# Designing an antibody against the HMA domain of mercuric reductase

The target is the heavy-metal-associated (HMA) domain of mercuric reductase from Acidithiobacillus ferrooxidans. The site is a helix and its neighboring loops, and the binder is an antibody Fv.

Target sequence: APTELAITGMTCDGCAAHVRKALEGVPGVREAQVSYPDATARVVLEGEVPMQRLIKAVVASGYGVH

Starting design: VH: QVQLVQSGSELKKPGASVKVSCKASGYTFTDYFMNWVRQAPGQGLEWMGWIYGGNGYPTYAQGFTGRFVFSLDTSVSTAYLQISSLKAEDTAVYYCARDLNEVGGENPDEDGMDVWGQGTTVTVSS VL: DIQMTQSPSTLSASVGDRVTITCRASQSIGKELAWYQQKPGKAPKLLIYKASTLHSGVPSRFSGSGSGTEFTLTISSLQPDDFATYYCQQDFSEPSTFGQGTKLEIK

Predicted complex (target, then binder):
Amino acid sequence: APTELAITGMTCDGCAAHVRKALEGVPGVREAQVSYPDATARVVLEGEVPMQRLIKAVVASGYGVH
Amino acid sequence: QVQLVQSGSELKKPGASVKVSCKASGYTFTDYFMNWVRQAPGQGLEWMGWIYGGNGYPTYAQGFTGRFVFSLDTSVSTAYLQISSLKAEDTAVYYCARDLNEVGGENPDEDGMDVWGQGTTVTVSS
Amino acid sequence: DIQMTQSPSTLSASVGDRVTITCRASQSIGKELAWYQQKPGKAPKLLIYKASTLHSGVPSRFSGSGSGTEFTLTISSLQPDDFATYYCQQDFSEPSTFGQGTKLEIK
């Protein structure tokens, strides 16, 4: 099953695109599907990708994770 | 000379507050996460959370979501830990520690705390 | 939370001995494990990250191995300076957690 993150601070589809790009930049992330209305990101991983690394990427792009 | 220098030890009474500072030098403060780690007397190490130097966004481990506040002053490359409503169980050494990974750098897969402050002892005694 | 269990809790050895300390994770953490050395009254010092990568300035007698749930720190020829407490740390998932520590005493 995809890994799912609850994202805070998104206000539009443009924010979702930034979060998606940040997550897809993490080694081992095949794709990320980010939903502004649902405040979620679903990530498809290749292998064991640390959750801490996904969180860092989101935070560094200017958004939060619950 | 990457260095983290923490403020001096504190003796406090229950109910008081304390603010520990951690001044960084020798690197670009805003490119790194800063961790906070607690060590109670005679005990092991406990991760409290981190704060990103670039935007000040804190992340707290679940046991530290109440009375503990991380903050920054990027103009002086300093991270802070504030503990309010101090309890005896807060007696510990508090460390700041830089995350190894430079955000946007060449080695995104590298994790660990490569530079530590000297520690600040907070003693809470009635 | 991922629980990290170190063994042994205390280890006594002589200068020159090969020493192995074990760290076990309650679930797989890939290679997201670091080892730290802490001497009394001092901050921890990073020895190894990503399970087996030696941090800059750490003597080559230190090595790490493992992946998944079982990891080891090895000191190939124990020196007097190696008296300390050693901690492993996982950084695979939040919250990051440390083992309980292994106190290495020199005979």

Residues marked heavy or light are the antibody's, all others are the target's, and numbering is sequential along each chain. All structures and binding effects here are a model's plausible guesses, not measurements.

Trial 1. What do heavy N101P and light I29V do together? The asparagine, in CDR-H3, grazes K56, while the isoleucine, in CDR-L1, has no stable target contact. Prediction: The pair is expected to enhance affinity, and both substitutions are kept. The proline brushes R53 and K56, and the valine makes no lasting contact. Heavy L100 gains a backbone hydrogen bond to K56, while heavy P108, D109 and D111 lose contacts. Proline may reshape the loop, but neither substitution is tested alone.

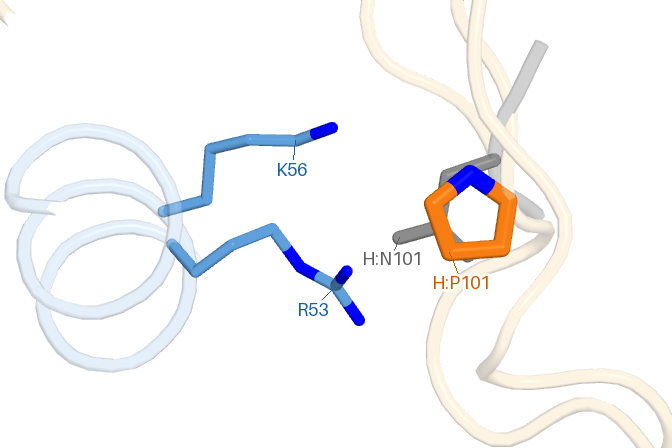
Heavy N101P near R53 and K56, with the old side chain gray, the new one orange and target residues blue. Only one of the repeated predictions is pictured each time, with dashes for its possible hydrogen bonds; some don't hold up in repeat predictions, and the text doesn't count them.

Trial 2. How does light D91E fare? This CDR-L3 aspartate rests against Q52 and hydrogen bonds to it. Prediction: The variant is predicted to bind worse than the best design so far. Glutamate only skims P50 and Q52, and heavy L100 loses its bond to K56 as heavy D109 engages R53. The longer acid may fit awkwardly, though the contacts do not settle the cause.

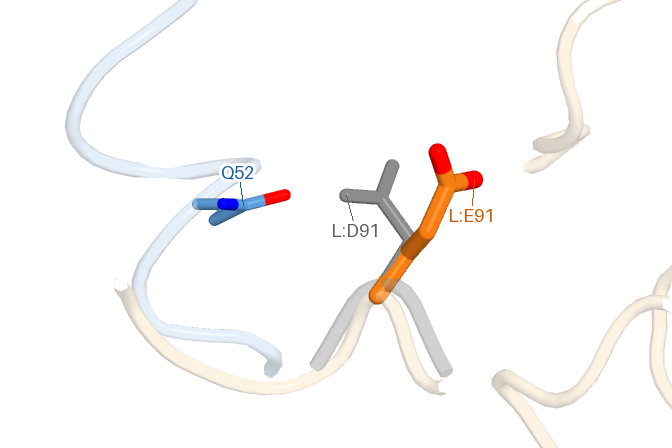
Light D91E beside Q52.

Trial 3. What about light V29I with light E94K? The valine has no regular target partner, and the CDR-L3 glutamate lightly touches Q52 and I55. Prediction: Computed binding hardly changes, so neither is kept. Lysine lies against I55, apparently adding little, and the restored isoleucine stays out of the interface.

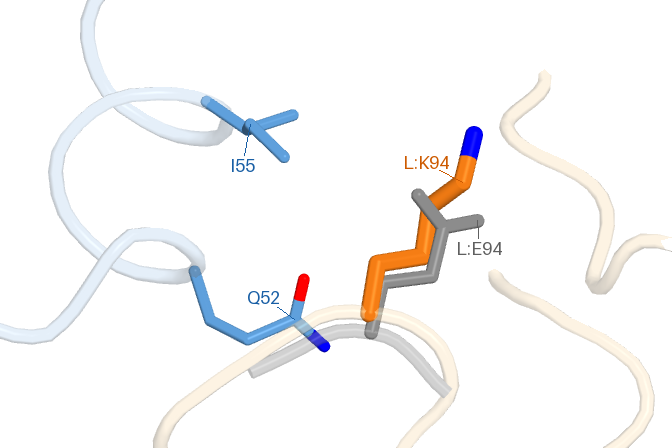
Light E94K with Q52 and I55.

Trial 4. Does heavy F29L matter? This CDR-H1 phenylalanine makes no consistent contact with the target. Prediction: The calculation is indifferent, and phenylalanine stays. Leucine makes no such contact either, which probably explains the tie.

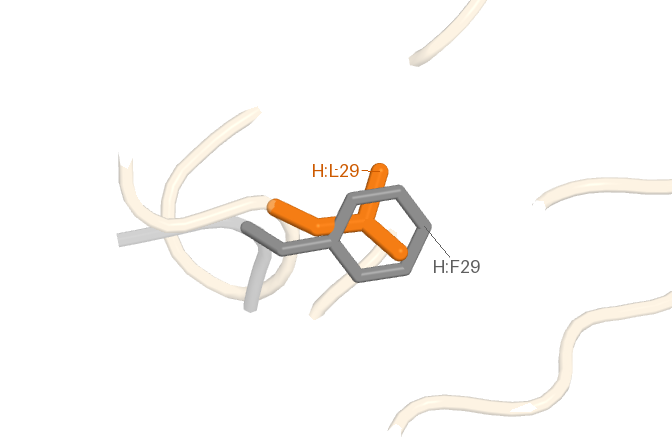
Heavy F29L, with no target residue close enough to show.

Trial 5. What happens with heavy D99E and light S28N? The CDR-H3 aspartate forms a salt bridge with K56, and the CDR-L1 serine hydrogen bonds to E48. Prediction: The pair is strongly disfavored by the calculation. Both interactions survive and the glutamate also leans on K56, but heavy L100 loses its bond to that lysine. A longer acid might strain the loop, although the contacts do not explain so large a drop.

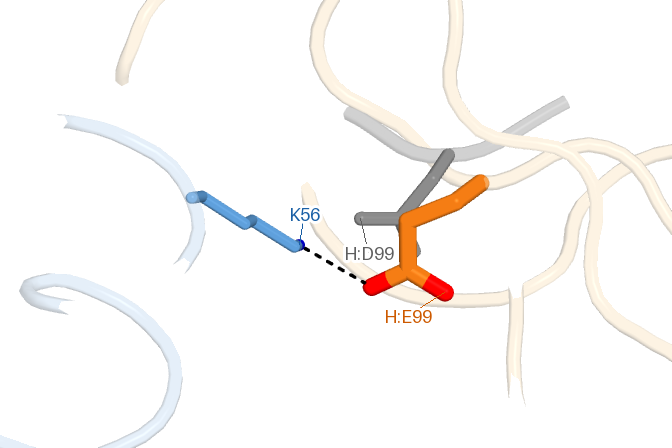
Heavy D99E next to K56.

Trial 6. How do heavy P108D and light E94K combine? The CDR-H3 proline's backbone hydrogen bonds to R53, and the glutamate grazes Q52 and I55. Prediction: Expected affinity is about the same, and neither is adopted. Aspartate keeps the backbone bond and meets P27, while lysine again reaches I55. These added contacts seem to bring little net benefit.

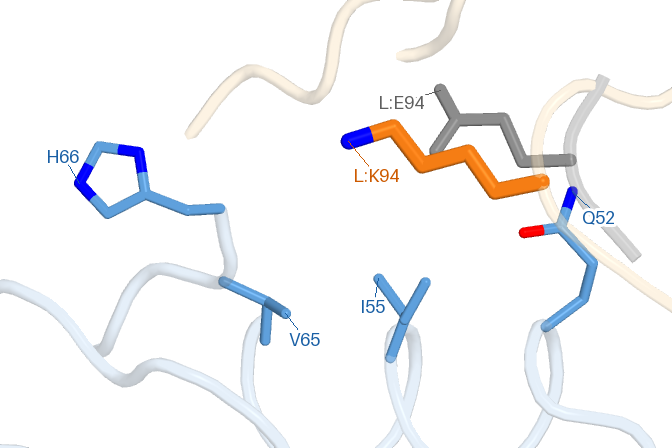
Light E94K among Q52, I55, V65 and H66.

Trial 7. What comes of heavy F33W plus light G30L? The CDR-H1 phenylalanine sits against K56 and V59, and the CDR-L1 glycine just reaches E48. Prediction: This design is predicted to bind far worse. Tryptophan keeps the same partners and leucine presses on E48 and P50, but light S28 and light F92 lose contacts with E48, and light D91 loses its packing against Q52. Extra bulk at either position may displace the light chain.

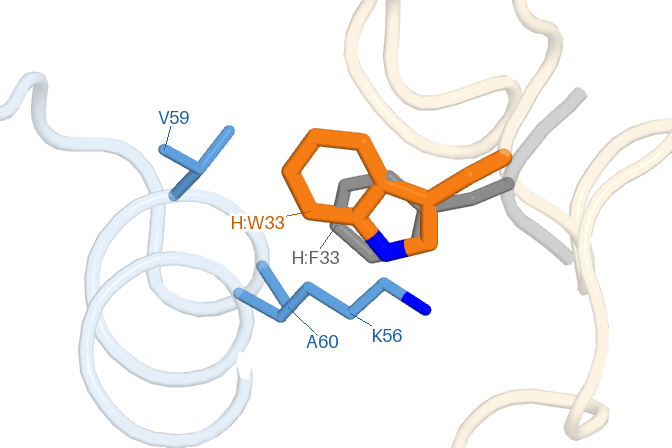
Heavy F33W with K56, V59 and A60.

Trial 8. Where do heavy Y52F and light D91K lead? The CDR-H2 tyrosine rests on A60, and the aspartate hydrogen bonds to Q52. Prediction: Modelled binding is roughly level, so the best design so far stands. Phenylalanine still covers A60, while lysine only brushes P50 and Q52. New hydrogen bonds, from heavy Y57 to the G62 backbone and between the light S93 backbone and Q52, may compensate.

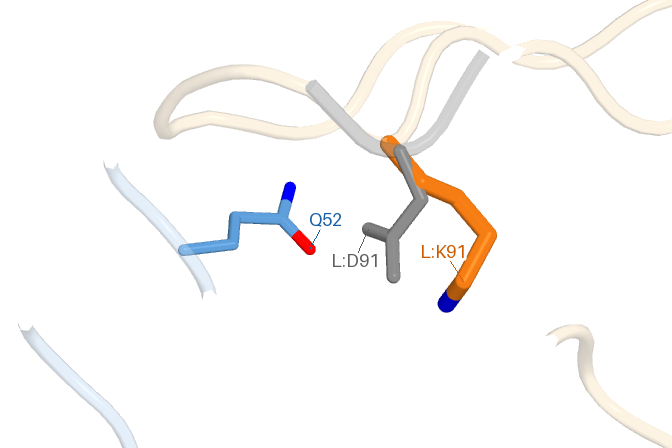
Light D91K beside Q52.

Trial 9. What does heavy P58A do? This CDR-H2 proline has no stable contact with the target. Prediction: The substitution is favored by the calculation and carried forward. Alanine has none either, but its neighbors adjust. Heavy W50 trades Q52 for I55 and V59, and heavy Y57 hydrogen bonds to the V65 backbone, although heavy L100 loses its K56 bond. Removing the rigid proline plausibly lets the aromatic rings settle onto the target's hydrophobic patch.

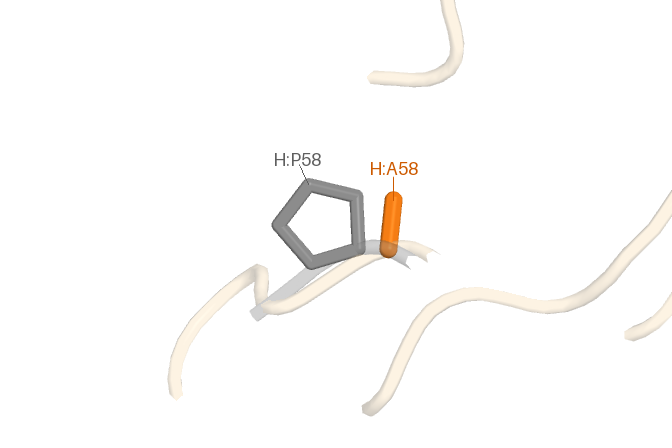
Heavy P58A, with no target residue within drawing range.

Trial 10. What is the effect of light E32D? The CDR-L1 glutamate lies against P50 and forms a salt bridge with R53. Prediction: Affinity is expected to stay similar, and glutamate remains. The shorter aspartate keeps P50 but loses the bridge, suggesting that this charge pair contributes little.

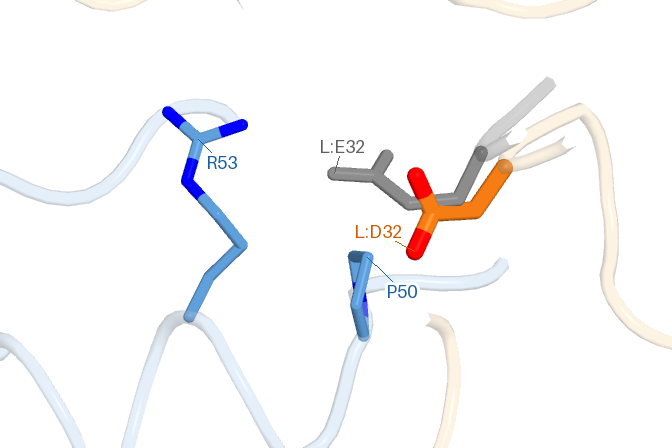
Light E32D with P50 and R53.

Trial 11. How about heavy F33L with heavy P108I? The phenylalanine contacts K56 and V59, while the proline now touches P27 as well as bonding to R53. Prediction: The pair is expected to reduce affinity sharply. Leucine retains only K56, and isoleucine only P27. Losing V59, the backbone bond to R53, or both could be responsible.

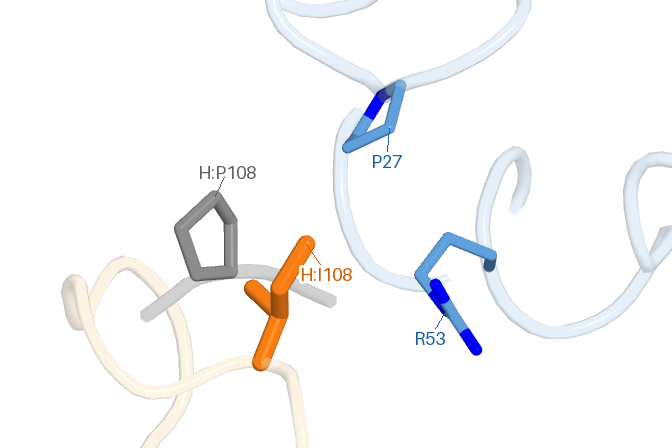
Heavy P108I near P27 and R53.

Trial 12. What follows from heavy Y52K and light E94F? The tyrosine now covers V59 and A60, and the glutamate rests on Q52. Prediction: The calculation disfavors the combination. Lysine keeps both partners and phenylalanine adds I55, but heavy W50 slips from V59 to Q52, and heavy Y57 moves its bond from V65 to G62. A charge may suit this nonpolar patch poorly, though either substitution could cause the shift.

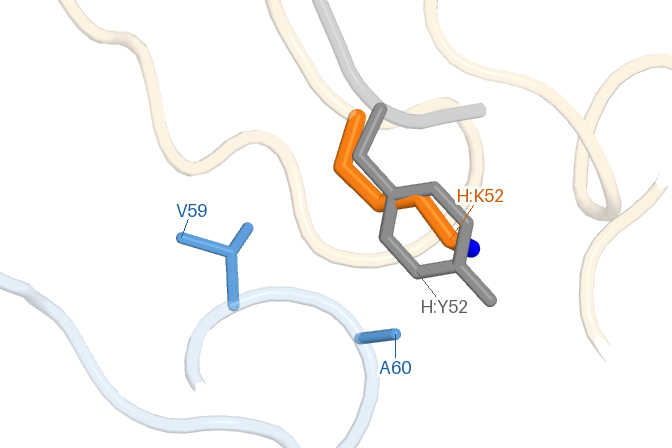
Heavy Y52K against V59 and A60.

Trial 13. How does the design respond to heavy W50F and heavy Y57S, both in CDR-H2? The tryptophan spans I55, K56 and V59, while the tyrosine contacts V59 and G64 and bonds to the V65 backbone. Prediction: It is predicted to bind worse. Phenylalanine reaches only K56, and serine scarcely meets V59. The smaller side chains probably leave the hydrophobic patch less buried.

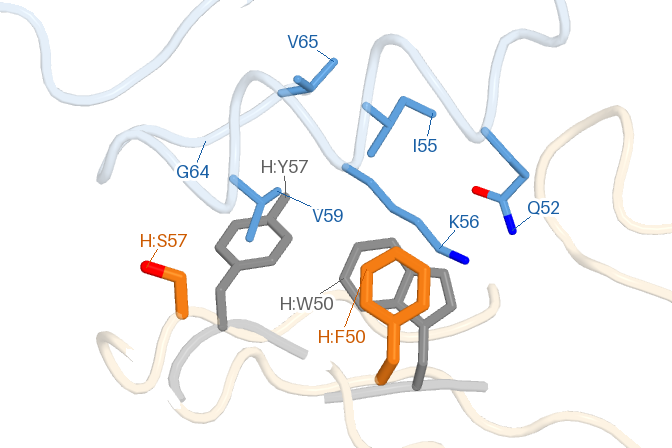
Heavy W50F and heavy Y57S with Q52, I55, K56, V59, G64 and V65.

Trial 14. What if heavy P101N accompanies light D91L? The proline currently lacks a persistent target contact, while the aspartate hydrogen bonds to Q52 and now pairs with K56. Prediction: The calculation finds little difference, and neither is kept. Asparagine stays off the target, and leucine merely skims P50 and Q52. The aspartate's polar contacts appear dispensable, unless the two substitutions offset each other.

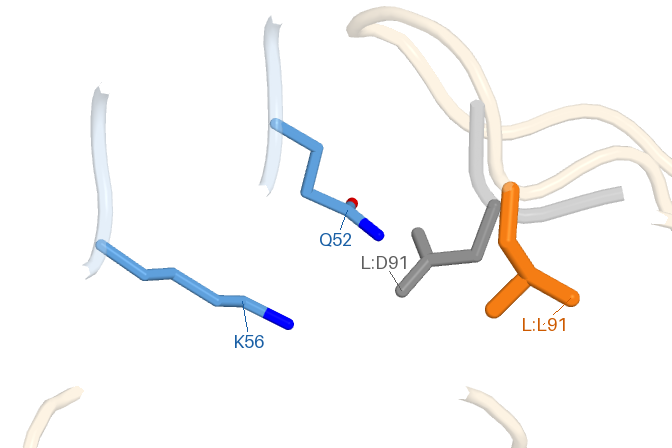
Light D91L near Q52 and K56.

Trial 15. How does light F92W compare? This CDR-L3 phenylalanine lies along E48, V49 and P50, and its backbone hydrogen bonds to those of M51 and Q52. Prediction: The variant is predicted to bind better and becomes the best design so far. Tryptophan preserves all these contacts, while light S28 loses its bond to E48. The broader ring may cover the loop more fully, but no new partner explains the gain.

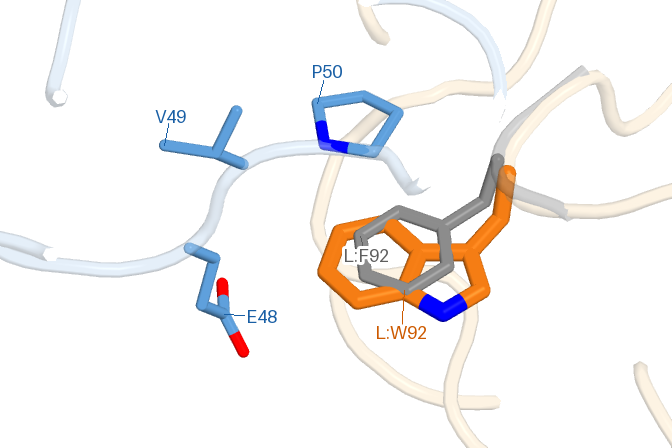
Light F92W along E48, V49 and P50.

Trial 16. What does heavy F33Q bring? The phenylalanine still sits against K56 and V59. Prediction: It is strongly disfavored by the calculation. The model cannot place the antibody reliably, so the new contacts are unknown. A flexible, polar glutamine probably cannot replace the ring's packing against valine and the lysine's hydrocarbon stem.

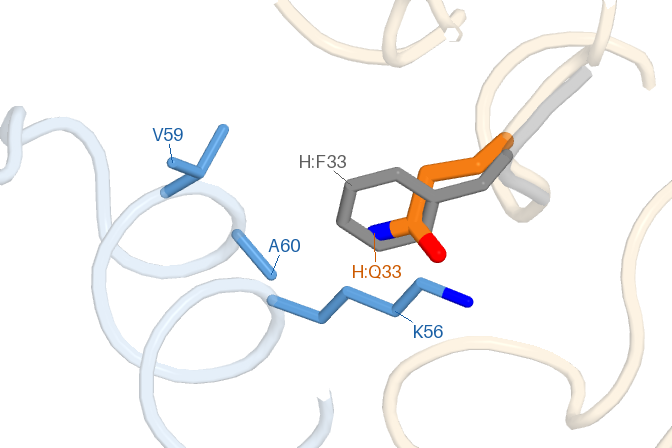
Heavy F33Q with K56, V59 and A60.

The overall best is the design from trial 15, carrying heavy N101P, heavy P58A, light I29V and light F92W. It is predicted to bind far better than the start, with a confidently modelled interface.

Final design: VH: QVQLVQSGSELKKPGASVKVSCKASGYTFTDYFMNWVRQAPGQGLEWMGWIYGGNGYATYAQGFTGRFVFSLDTSVSTAYLQISSLKAEDTAVYYCARDLPEVGGENPDEDGMDVWGQGTTVTVSS VL: DIQMTQSPSTLSASVGDRVTITCRASQSVGKELAWYQQKPGKAPKLLIYKASTLHSGVPSRFSGSGSGTEFTLTISSLQPDDFATYYCQQDWSEPSTFGQGTKLEIK

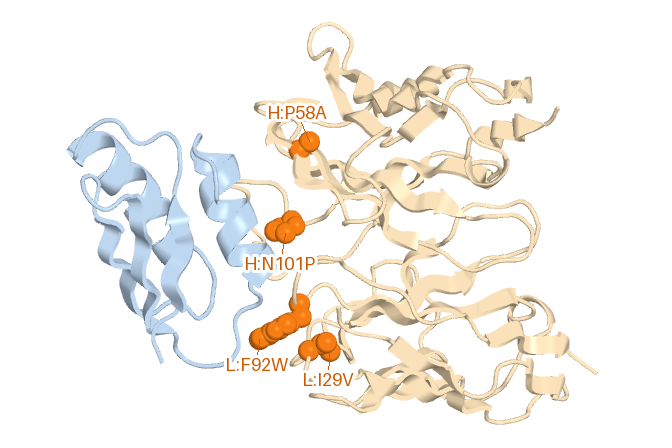
The final complex, with the target pale blue, the binder pale orange and side chains that differ from the start as orange spheres.

The predictions favor aromatic cover over I55, K56, V59 and A60, supplied by heavy F33, W50, Y52 and Y57, with alanine rather than proline at heavy 58. They also favor tryptophan at light 92, lying along E48 to P50 with its backbone bonded to M51 and Q52. The favored design keeps the short acid heavy D99 paired with K56, whereas the salt bridges from light 32 and 91 look less important.

The calculation argues against glutamate at light 91 and against replacing heavy F33, though only glutamine is tested there alone. Paired trials also caution against shrinking the CDR-H2 aromatics, putting a charge at heavy 52, lengthening heavy D99 or adding bulk at light 30.